Tuning a helical minibinder against a DUF4843 protein

The starting design is a 74-residue minibinder that lays two helices against a DUF4843 domain-containing protein from Chitinophagaceae. All structures and outcomes here come from computation, and none has been measured.

Target: MKKTYLRRIVYSVLLALSLTSCKEDQSLVYKQDARIYFREGVSVEYSFTAEPPSVITDTLFIPLRIMGSATDRDRTFKIIIDDSSTAKPGYHFQFGPLIIPANTYELSLPVYIYRRAGLKDSVVNAYLTIGESVDFKPGYIDKSNSINPYNKQHYRISLHDQLLKPSTWDTRWAAYFGTYSKTKHQFINQIYGSASWPAVNFPQDINFVVQTMKLALYNYEQANGPLIDENGERVVFL

Starting design: NEELKKFSKFFDIFLEAFRLLRKLERYLNYMGDSPEIRIMKALVKFLESGMYFILYFFQKLFKKLIKKEEEKRQ

Folding the sequences together gives this model.
Amino acid sequence: MKKTYLRRIVYSVLLALSLTSCKEDQSLVYKQDARIYFREGVSVEYSFTAEPPSVITDTLFIPLRIMGSATDRDRTFKIIIDDSSTAKPGYHFQFGPLIIPANTYELSLPVYIYRRAGLKDSVVNAYLTIGESVDFKPGYIDKSNSINPYNKQHYRISLHDQLLKPSTWDTRWAAYFGTYSKTKHQFINQIYGSASWPAVNFPQDINFVVQTMKLALYNYEQANGPLIDENGERVVFL
Amino acid sequence: NEELKKFSKFFDIFLEAFRLLRKLERYLNYMGDSPEIRIMKALVKFLESGMYFILYFFQKLFKKLIKKEEEKRQ
């Protein structure tokens, strides 16, 4: 019995597998437009009040995602800063490279933000819209979603350095922090390291935060004397 | 008094670590929800729990040091 038949069959199968594993010609380039969208959320709010005065810059990351195939080359995309924006590019913020790298599907776009003096007096907004470009069209539109925008083509950045009394202060925080003052609010933001604490939904974290504030206040007053608020009252925590 | 100064120094280190964890948590919240980011978020929550435990030690030590200082003044 000829073993050469088996070898010929094996080679034929291997050759066929090689041909089927070969790349198609140029027509394998898909003709569907690539799309890009803001992957997570519709906005971000940032407050410099949680940072020491020496911190004058920070970086935000805005998540983006493409629809379509990754490619072997870097591709640029376009972000339009809407005319309704009060944040000034180059002054309040600056984008990092608007580039989707080769062989990737997602980008955490760096946005450099600057602590300008006017932020103590007003909130500035950058209203961002995905623009059309050579490599990308605006993507992900779900016209059936009537509550949150089906339209992940828009994103808002809000920047400020304001101490605005939280709406939850009197209802949630006063039992722990006592009477509101801007001095107390700033102290909490500095020690906590974020201005987002009024939205914390974790009850046991409240006790941890209060005890941290009490010890931090004692430590501050040992070095600096009593912390006096804008009303002439010494800051206390309950 | 020297013990209170040591306490203040270590507590300042604790406060800096606390602030850094909050900053890291803020960045992670912006970076999305990939499996890698979810693991880092869980690690941050674990470290925050550890800081609650460490704060408990600072509270006990602080009360002890204040009591000693008051007794010394008399």
């Amino acid at each position: 019995m000829k073993k050469t038949y088996l070898r010929r069959i094996v080679y034929s199968v291997l050759l066929a597998l090689s041909l089927t594993s070969c790349k198609e010609d140029q027509s394998l380039v898909y003709k569907q437009d690539a799309r890009i969208y803001f992957r997570e959320g519709v906005s971000v709010e940032y407050s410099f009040t949680a940072e020491p005065p020496s911190v004058i810059t920070d970086t935000l990351f805005i998540p983006l995602r493409i629809m379509g195939s990754a490619t072997d080359r870097d591709r640029t995309f376009k972000i339009i800063i809407d005319d309704s924006s009060t944040a000034k590019p180059g002054y309040h913020f600056q984008f990092g490279p608007l580039i989707i790298p080769a062989n990737t599907y997602e980008l955490s776009l760096p946005v450099y933000i600057y602590r300008r003096a006017g932020l103590k007096d007003s909130v500035v907004n950058a209203y961002l819209t995905i623009g059309e470009s050579v490599d990308f069209k605006p993507g992900y539109i779900d016209k059936s979603n009537s509550i949150n925008p089906y339209n992940k083509q828009h994103y808002r950045i809000s920047l400020h350095d304001q101490l605005l009394k939280p709406s939850t202060w009197d209802t949630r925080w006063a039992a722990y922090f006592g009477t509101y003052s801007k001095t107390k609010h700033q102290f909490i933001n500095q020690i906590y390291g974020s201005a987002s604490w009024p939205a914390v939904n974790f009850p046991q974290d409240i006790n941890f935060v209060v005890q941290t504030m009490k010890l931090a206040l004692y430590n501050y007053e040992q070095a600096n004397g009593p912390l006096i608020d804008e009303n002439g009252e010494r800051v206390v925590f309950l | 008094n020297e013990e209170l100064k040591k306490f203040s120094k270590f507590f300042d280190i604790f406060l800096e670590a606390f602030r850094l964890l909050r900053k890291l948590e803020r960045y992670l919240n912006y970076m999305g929800d990939s499996p890698e980011i979810r693991i880092m978020k869980a690690l941050v929550k674990f470290l925050e729990s550890g800081m609650y435990f460490i704060l408990y030690f600072f509270q006990k030590l602080f009360k002890k040091l204040i009591k000693k200082e008051e007794e010394k003044r008399q």

The binder's first helix runs from the target's Asn219, past Ile191 and Tyr192, to the acidic Glu51 and Asp58 and a neighboring strand. Its second helix rests on the target's Phe208, Gln211, Leu215 and Tyr218. Each candidate below makes substitutions in the best design so far and is compared with it.

What does Phe11→Leu + Tyr52→Lys do? Predicted binding is much stronger, and both are kept. On the first helix, Leu11 still sits against the target's Leu215 and Asn219, though no longer Ala216. On the second, Lys52 takes over the tyrosine's contact with target Phe208. Neither site seems to need a ring, but the credit cannot be divided.

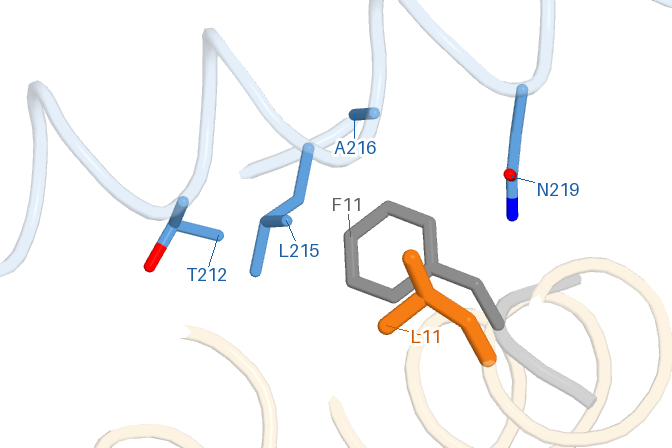
Phe11→Leu beside target Leu215, Ala216 and Asn219, with the old side chain gray, the new one orange and the target's residues blue. Throughout, dashed lines are the polar contacts of just the one model drawn; the text counts only contacts that most of the models share.

How does Arg22→Trp + Lys23→Arg fare? It comes out far behind in the prediction. Arg23 preserves the salt bridges to target Glu51 and Asp58. Trp22 spreads over target Tyr192, Phe208 and their neighbors, but loses the arginine's hydrogen bond to the Tyr192 backbone. The binder shifts, perhaps to accommodate the ring, so more contact need not mean a better fit.

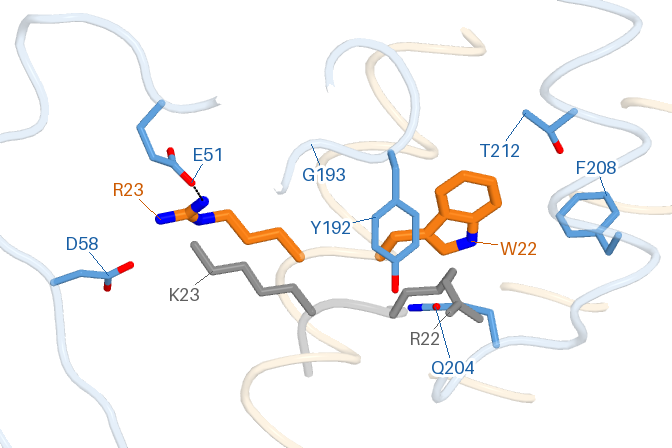
Arg22→Trp + Lys23→Arg with target Glu51, Asp58, Tyr192 and Phe208.

What about Leu15→Ser + Tyr27→Arg? The pair is predicted to be severely damaging, and the binder finds no reliable placement. Leu15 had covered target Ala216, while Tyr27 hydrogen-bonded to target Asp58. Arginine looks reasonable beside an acid, so losing the greasy leucine is the likelier cause, though neither is tested alone.

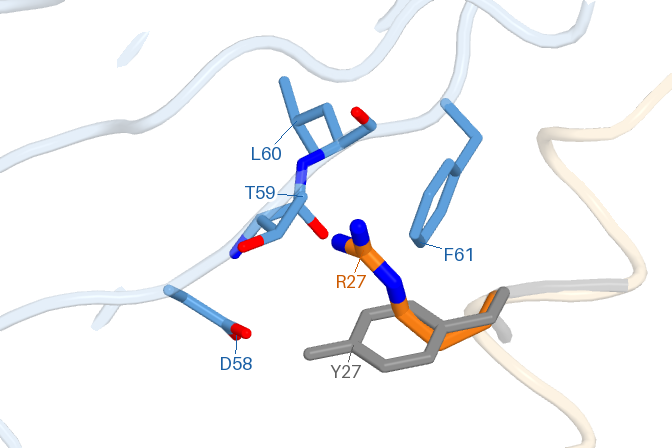
Tyr27→Arg, laid onto the earlier pose, near target Asp58, Thr59 and Phe61.

Can the second helix take Phe62→Ile? Predicted affinity is lower. The phenylalanine lies against the target's Leu215 and Tyr218, whereas isoleucine makes no lasting contact and the binder moves. The shorter, branched side chain probably cannot reach this patch.

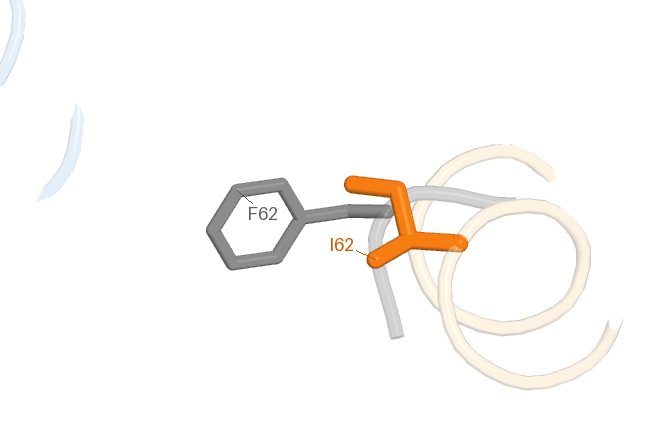
Phe62→Ile, with the old binder laid onto the new pose.

What happens with Glu36→Lys + Met51→Gln? This candidate comes out ahead in the prediction and is carried forward. Both positions are on the second helix, and neither held the target steadily before. Lys36 still does not, but Gln51 now meets target Phe208. The binder also resettles, bringing its Phe18 onto target Ile191 and Tyr192, which may contribute.

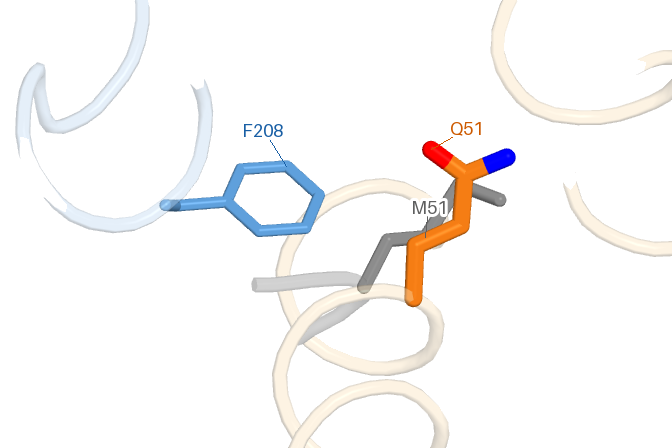
Met51→Gln next to target Phe208.

Does Tyr30→Thr make a difference? It is predicted to be tolerated, with about the same binding, and is not adopted. At the end of the first helix, the tyrosine leans on target Val44 and Phe61, while threonine only grazes Phe61, Pro63 and Ser108. The ring's packing apparently adds little.

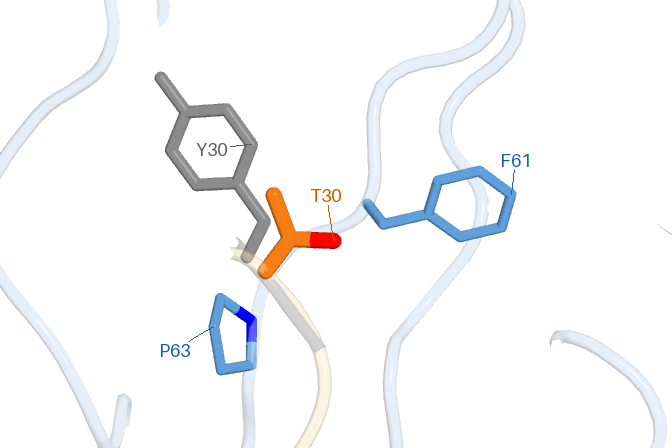
Tyr30→Thr near target Phe61 and Pro63, with the old binder laid onto the new pose.

What does adding a hydroxyl through Phe58→Tyr do? Predicted binding is weaker. On the second helix, Phe58 only brushes target Leu215, and tyrosine loses even that. The backbone of binder Ser8 also loses its hydrogen bond to target Asn219, but these small changes do not clearly explain the result.

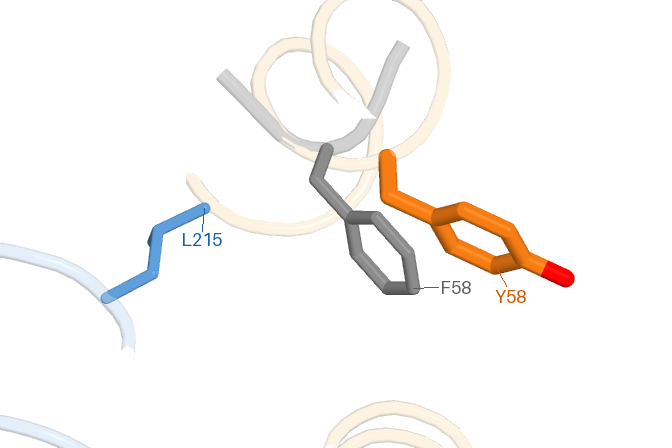
Phe58→Tyr beside target Leu215.

How about Asp33→Glu + Gln51→His + Leu55→Gly? Predicted affinity is far lower. In the binder's loop, Glu33 drops the aspartate's salt bridge to target Arg39. His51 scarcely reaches target Phe208, and Gly55 gives up the leucine's packing against target Phe208 and Gln211. Glycine also tends to loosen helices, but any of these losses could matter.

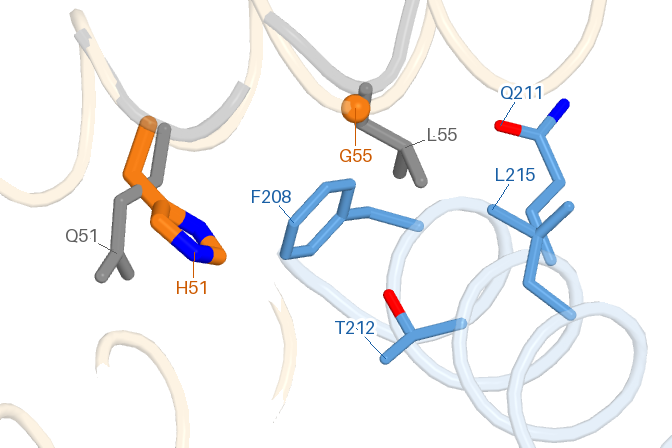
Leu55→Gly + Gln51→His facing target Phe208, Gln211 and Leu215.

Is Lys52→Arg an even trade? It comes out behind in the prediction. In the best design so far, Lys52 both lies along target Phe208 and forms a salt bridge with target Asp205. Arginine keeps the packing but misses the bridge, and binder Gln51 slips off Phe208. The shape of the charged group seems to count here.

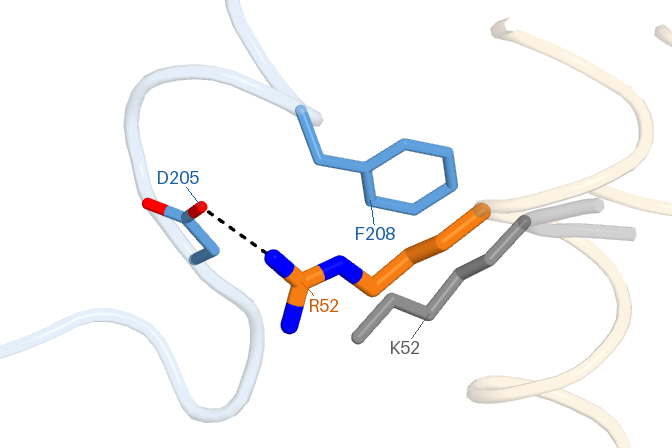
Lys52→Arg with target Asp205 and Phe208.

What does Tyr30→Gln bring? It is predicted to be advantageous and joins the design. Glutamine leaves target Val44, packs against Leu60 and Phe61, and hydrogen-bonds to the Phe61 backbone. An amide on a flexible arm suits a strand's exposed backbone, and the short threonine made no such bond, which may explain their different outcomes.

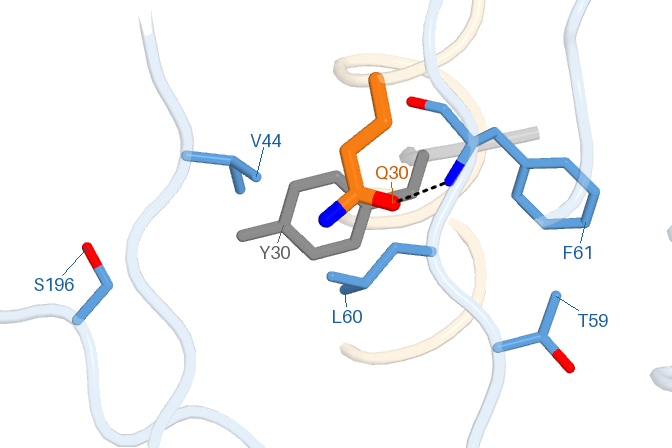
Tyr30→Gln against target Val44, Leu60 and Phe61.

Where does Arg22→Lys + Arg26→Trp + Tyr27→Gln + Ser34→Lys lead? Predicted binding is weaker. Lys22 keeps contact with target Tyr192 but not Gln204, Trp26 gains target Leu60 and Ser196, and Lys34 in the loop meets target Glu106. Gln27 bonds to the backbone of target Thr59. However, positions 26 and 27 both let go of target Asp58, which may outweigh those additions.

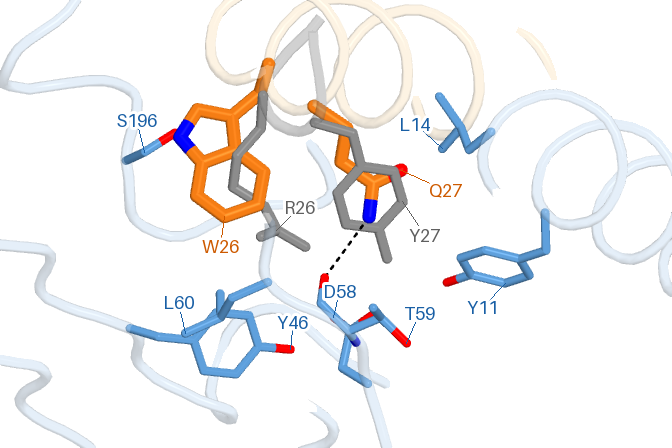
Arg26→Trp + Tyr27→Gln among target Tyr46, Asp58, Thr59, Leu60 and Ser196.

What is the effect of Phe14→Ser + Lys45→Arg? The candidate falls behind in the prediction. Phe14 had light contact with target Phe208 and Thr212, as Lys45 did with target Pro203, and neither replacement keeps it. Binder Phe18 also comes away from target Ile191 and Thr212, suggesting that Phe14, one turn along the helix, helps position it.

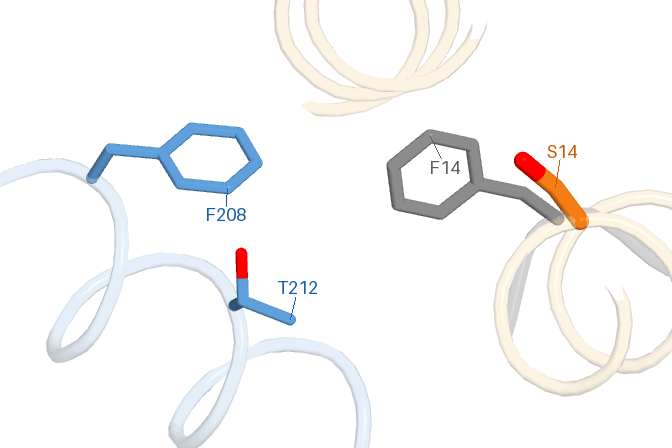
Phe14→Ser near target Phe208 and Thr212.

How does the binder respond to Met40→Phe + Phe62→Asn? Predicted affinity is lower. Phe40 touches target Leu17 just as methionine did. Asn62 hydrogen-bonds to target Tyr218 but abandons Leu215. Together with the isoleucine result, this suggests that position 62 does best with a ring spanning both.

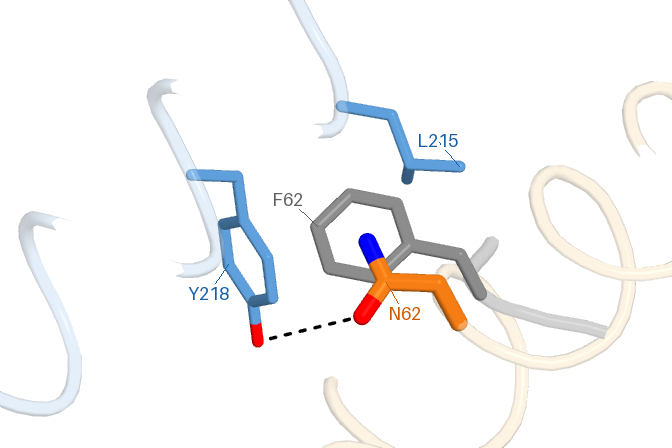
Phe62→Asn with target Leu215 and Tyr218.

What comes of Phe10→Asp + Tyr27→Lys + Asp33→Ser + Gly50→Glu? Predicted binding is stronger, and all four stay. Lys27 turns the tyrosine's hydrogen bond with target Asp58 into a salt bridge and also bonds to the target's Thr59 backbone. Ser33 hydrogen-bonds to target Glu40, removing a negative charge beside that acid. Asp10 and Glu50, like their predecessors, make no consistent contact. Better charge matching is a plausible cause, although the binder also shifts and no substitution is isolated.

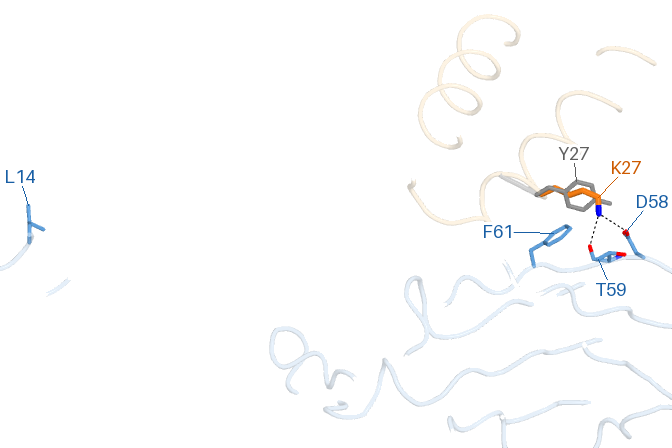
Tyr27→Lys by target Asp58, Thr59 and Phe61.

And Phe7→Val + Asp12→Thr + Phe18→Ser + Lys23→Tyr? This first-helix set comes out far behind in the prediction. Thr12 retains the hydrogen bond to target Asn219, but Val7 loses target Tyr218, and Tyr23 swaps a salt bridge with target Glu51 for a hydrogen bond to Asp58. Ser18 vacates the patch formed by target Ile191, Tyr192, Phe208 and Thr212, probably the costliest loss, and the binder changes position.

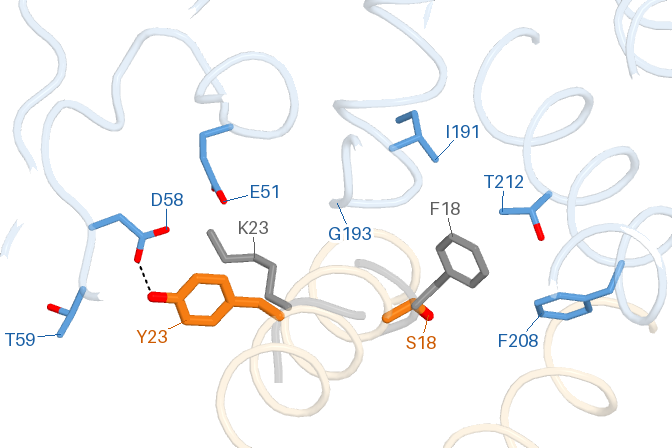
Phe18→Ser + Lys23→Tyr with target Glu51, Asp58, Ile191, Phe208 and Thr212.

What does Asp12→Asn + Phe18→Ile + Ser34→Arg do? It is predicted to be highly damaging, leaving no dependable model of the complex. Asp12 had bonded to target Asn219, Ser34 skimmed target Glu106, and Phe18 filled the patch between target Tyr192 and Phe208. Isoleucine may be hydrophobic enough yet the wrong shape, though both candidates that replace Phe18 also change Asp12.

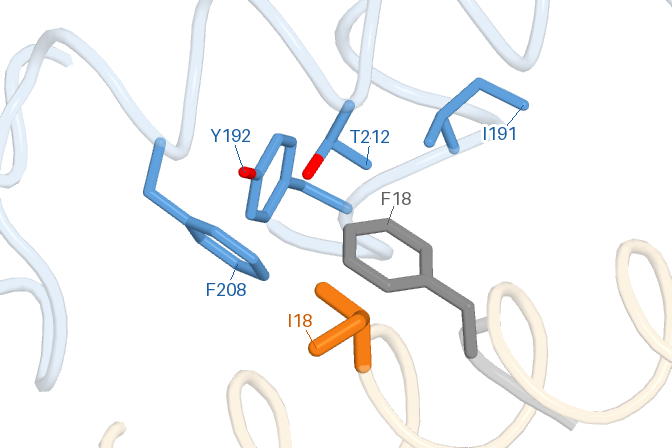
Phe18→Ile amid target Ile191, Tyr192, Phe208 and Thr212.

How does Leu20→Ala + Arg26→Ala + Phe57→Glu turn out? Predicted affinity is higher, and the substitutions are retained. Positions 20 and 57 stay off the target before and after. Ala26 gives up the arginine's packing on target Tyr46 and its salt bridge to Asp58, and only skirts Ser194 and Ser196. Elsewhere, binder Glu48 gains contact with target Phe208. The contacts do not readily explain the gain, though binder Lys27 still pairs with Asp58 and may make the arginine dispensable.

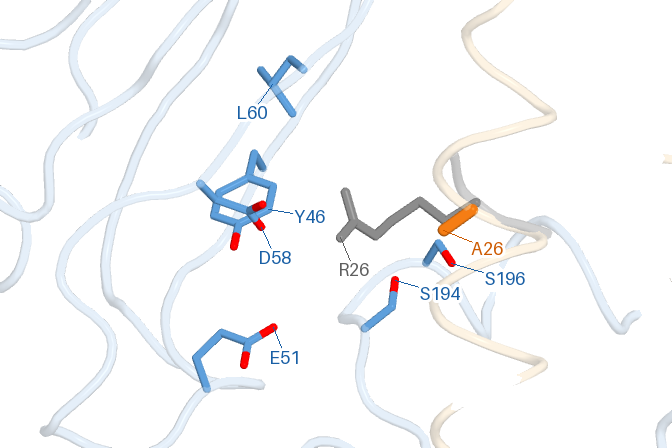
Arg26→Ala near target Tyr46, Asp58, Ser194 and Ser196.

That candidate is the best overall, with a confidently modelled interface and much stronger predicted binding than the start.

Final design: NEELKKFSKDLDIFLEAFRALRKLEAKLNQMGSSPKIRIMKALVKFLESEQKFILYEFQKLFKKLIKKEEEKRQ

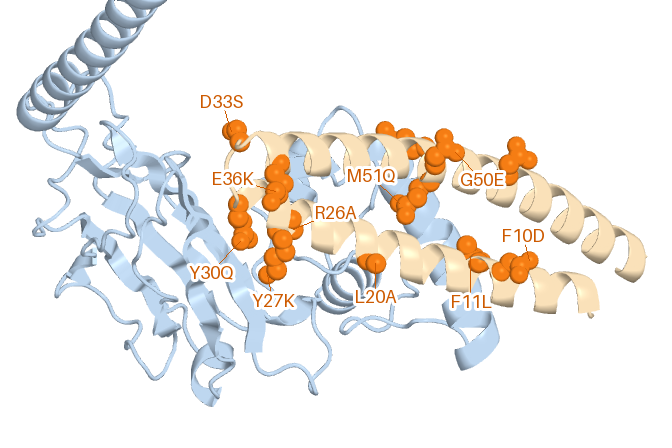
The final complex, with the target pale blue, the binder pale orange and side chains that differ from the start as orange spheres.

The predictions favor a binder that covers the target's helices with well-fitted hydrophobic side chains. These are Phe18 between target Tyr192 and Phe208, Phe62 across target Leu215 and Tyr218, and leucines at 11, 15 and 55, with Phe14 and Phe58 in apparent supporting roles. Single substitutions back the phenylalanines at 58 and 62, while the rest are inferred from combined changes.

Around that core, the predictions favor positive charges facing the target's acids: binder Arg19 and Lys23 at Glu51, Lys27 at Asp58, and lysine rather than arginine at position 52 for Asp205. Polar side chains complete the fit, with binder Gln30 bonding to the target's Phe61 backbone and Ser8 and Asp12 to target Asn219. The changes to avoid are shrinking the hydrophobic anchors, leaving target Asp58 without a partner, and putting tryptophan at binder positions 22 or 26, where the added contact came only in candidates with weaker predicted binding.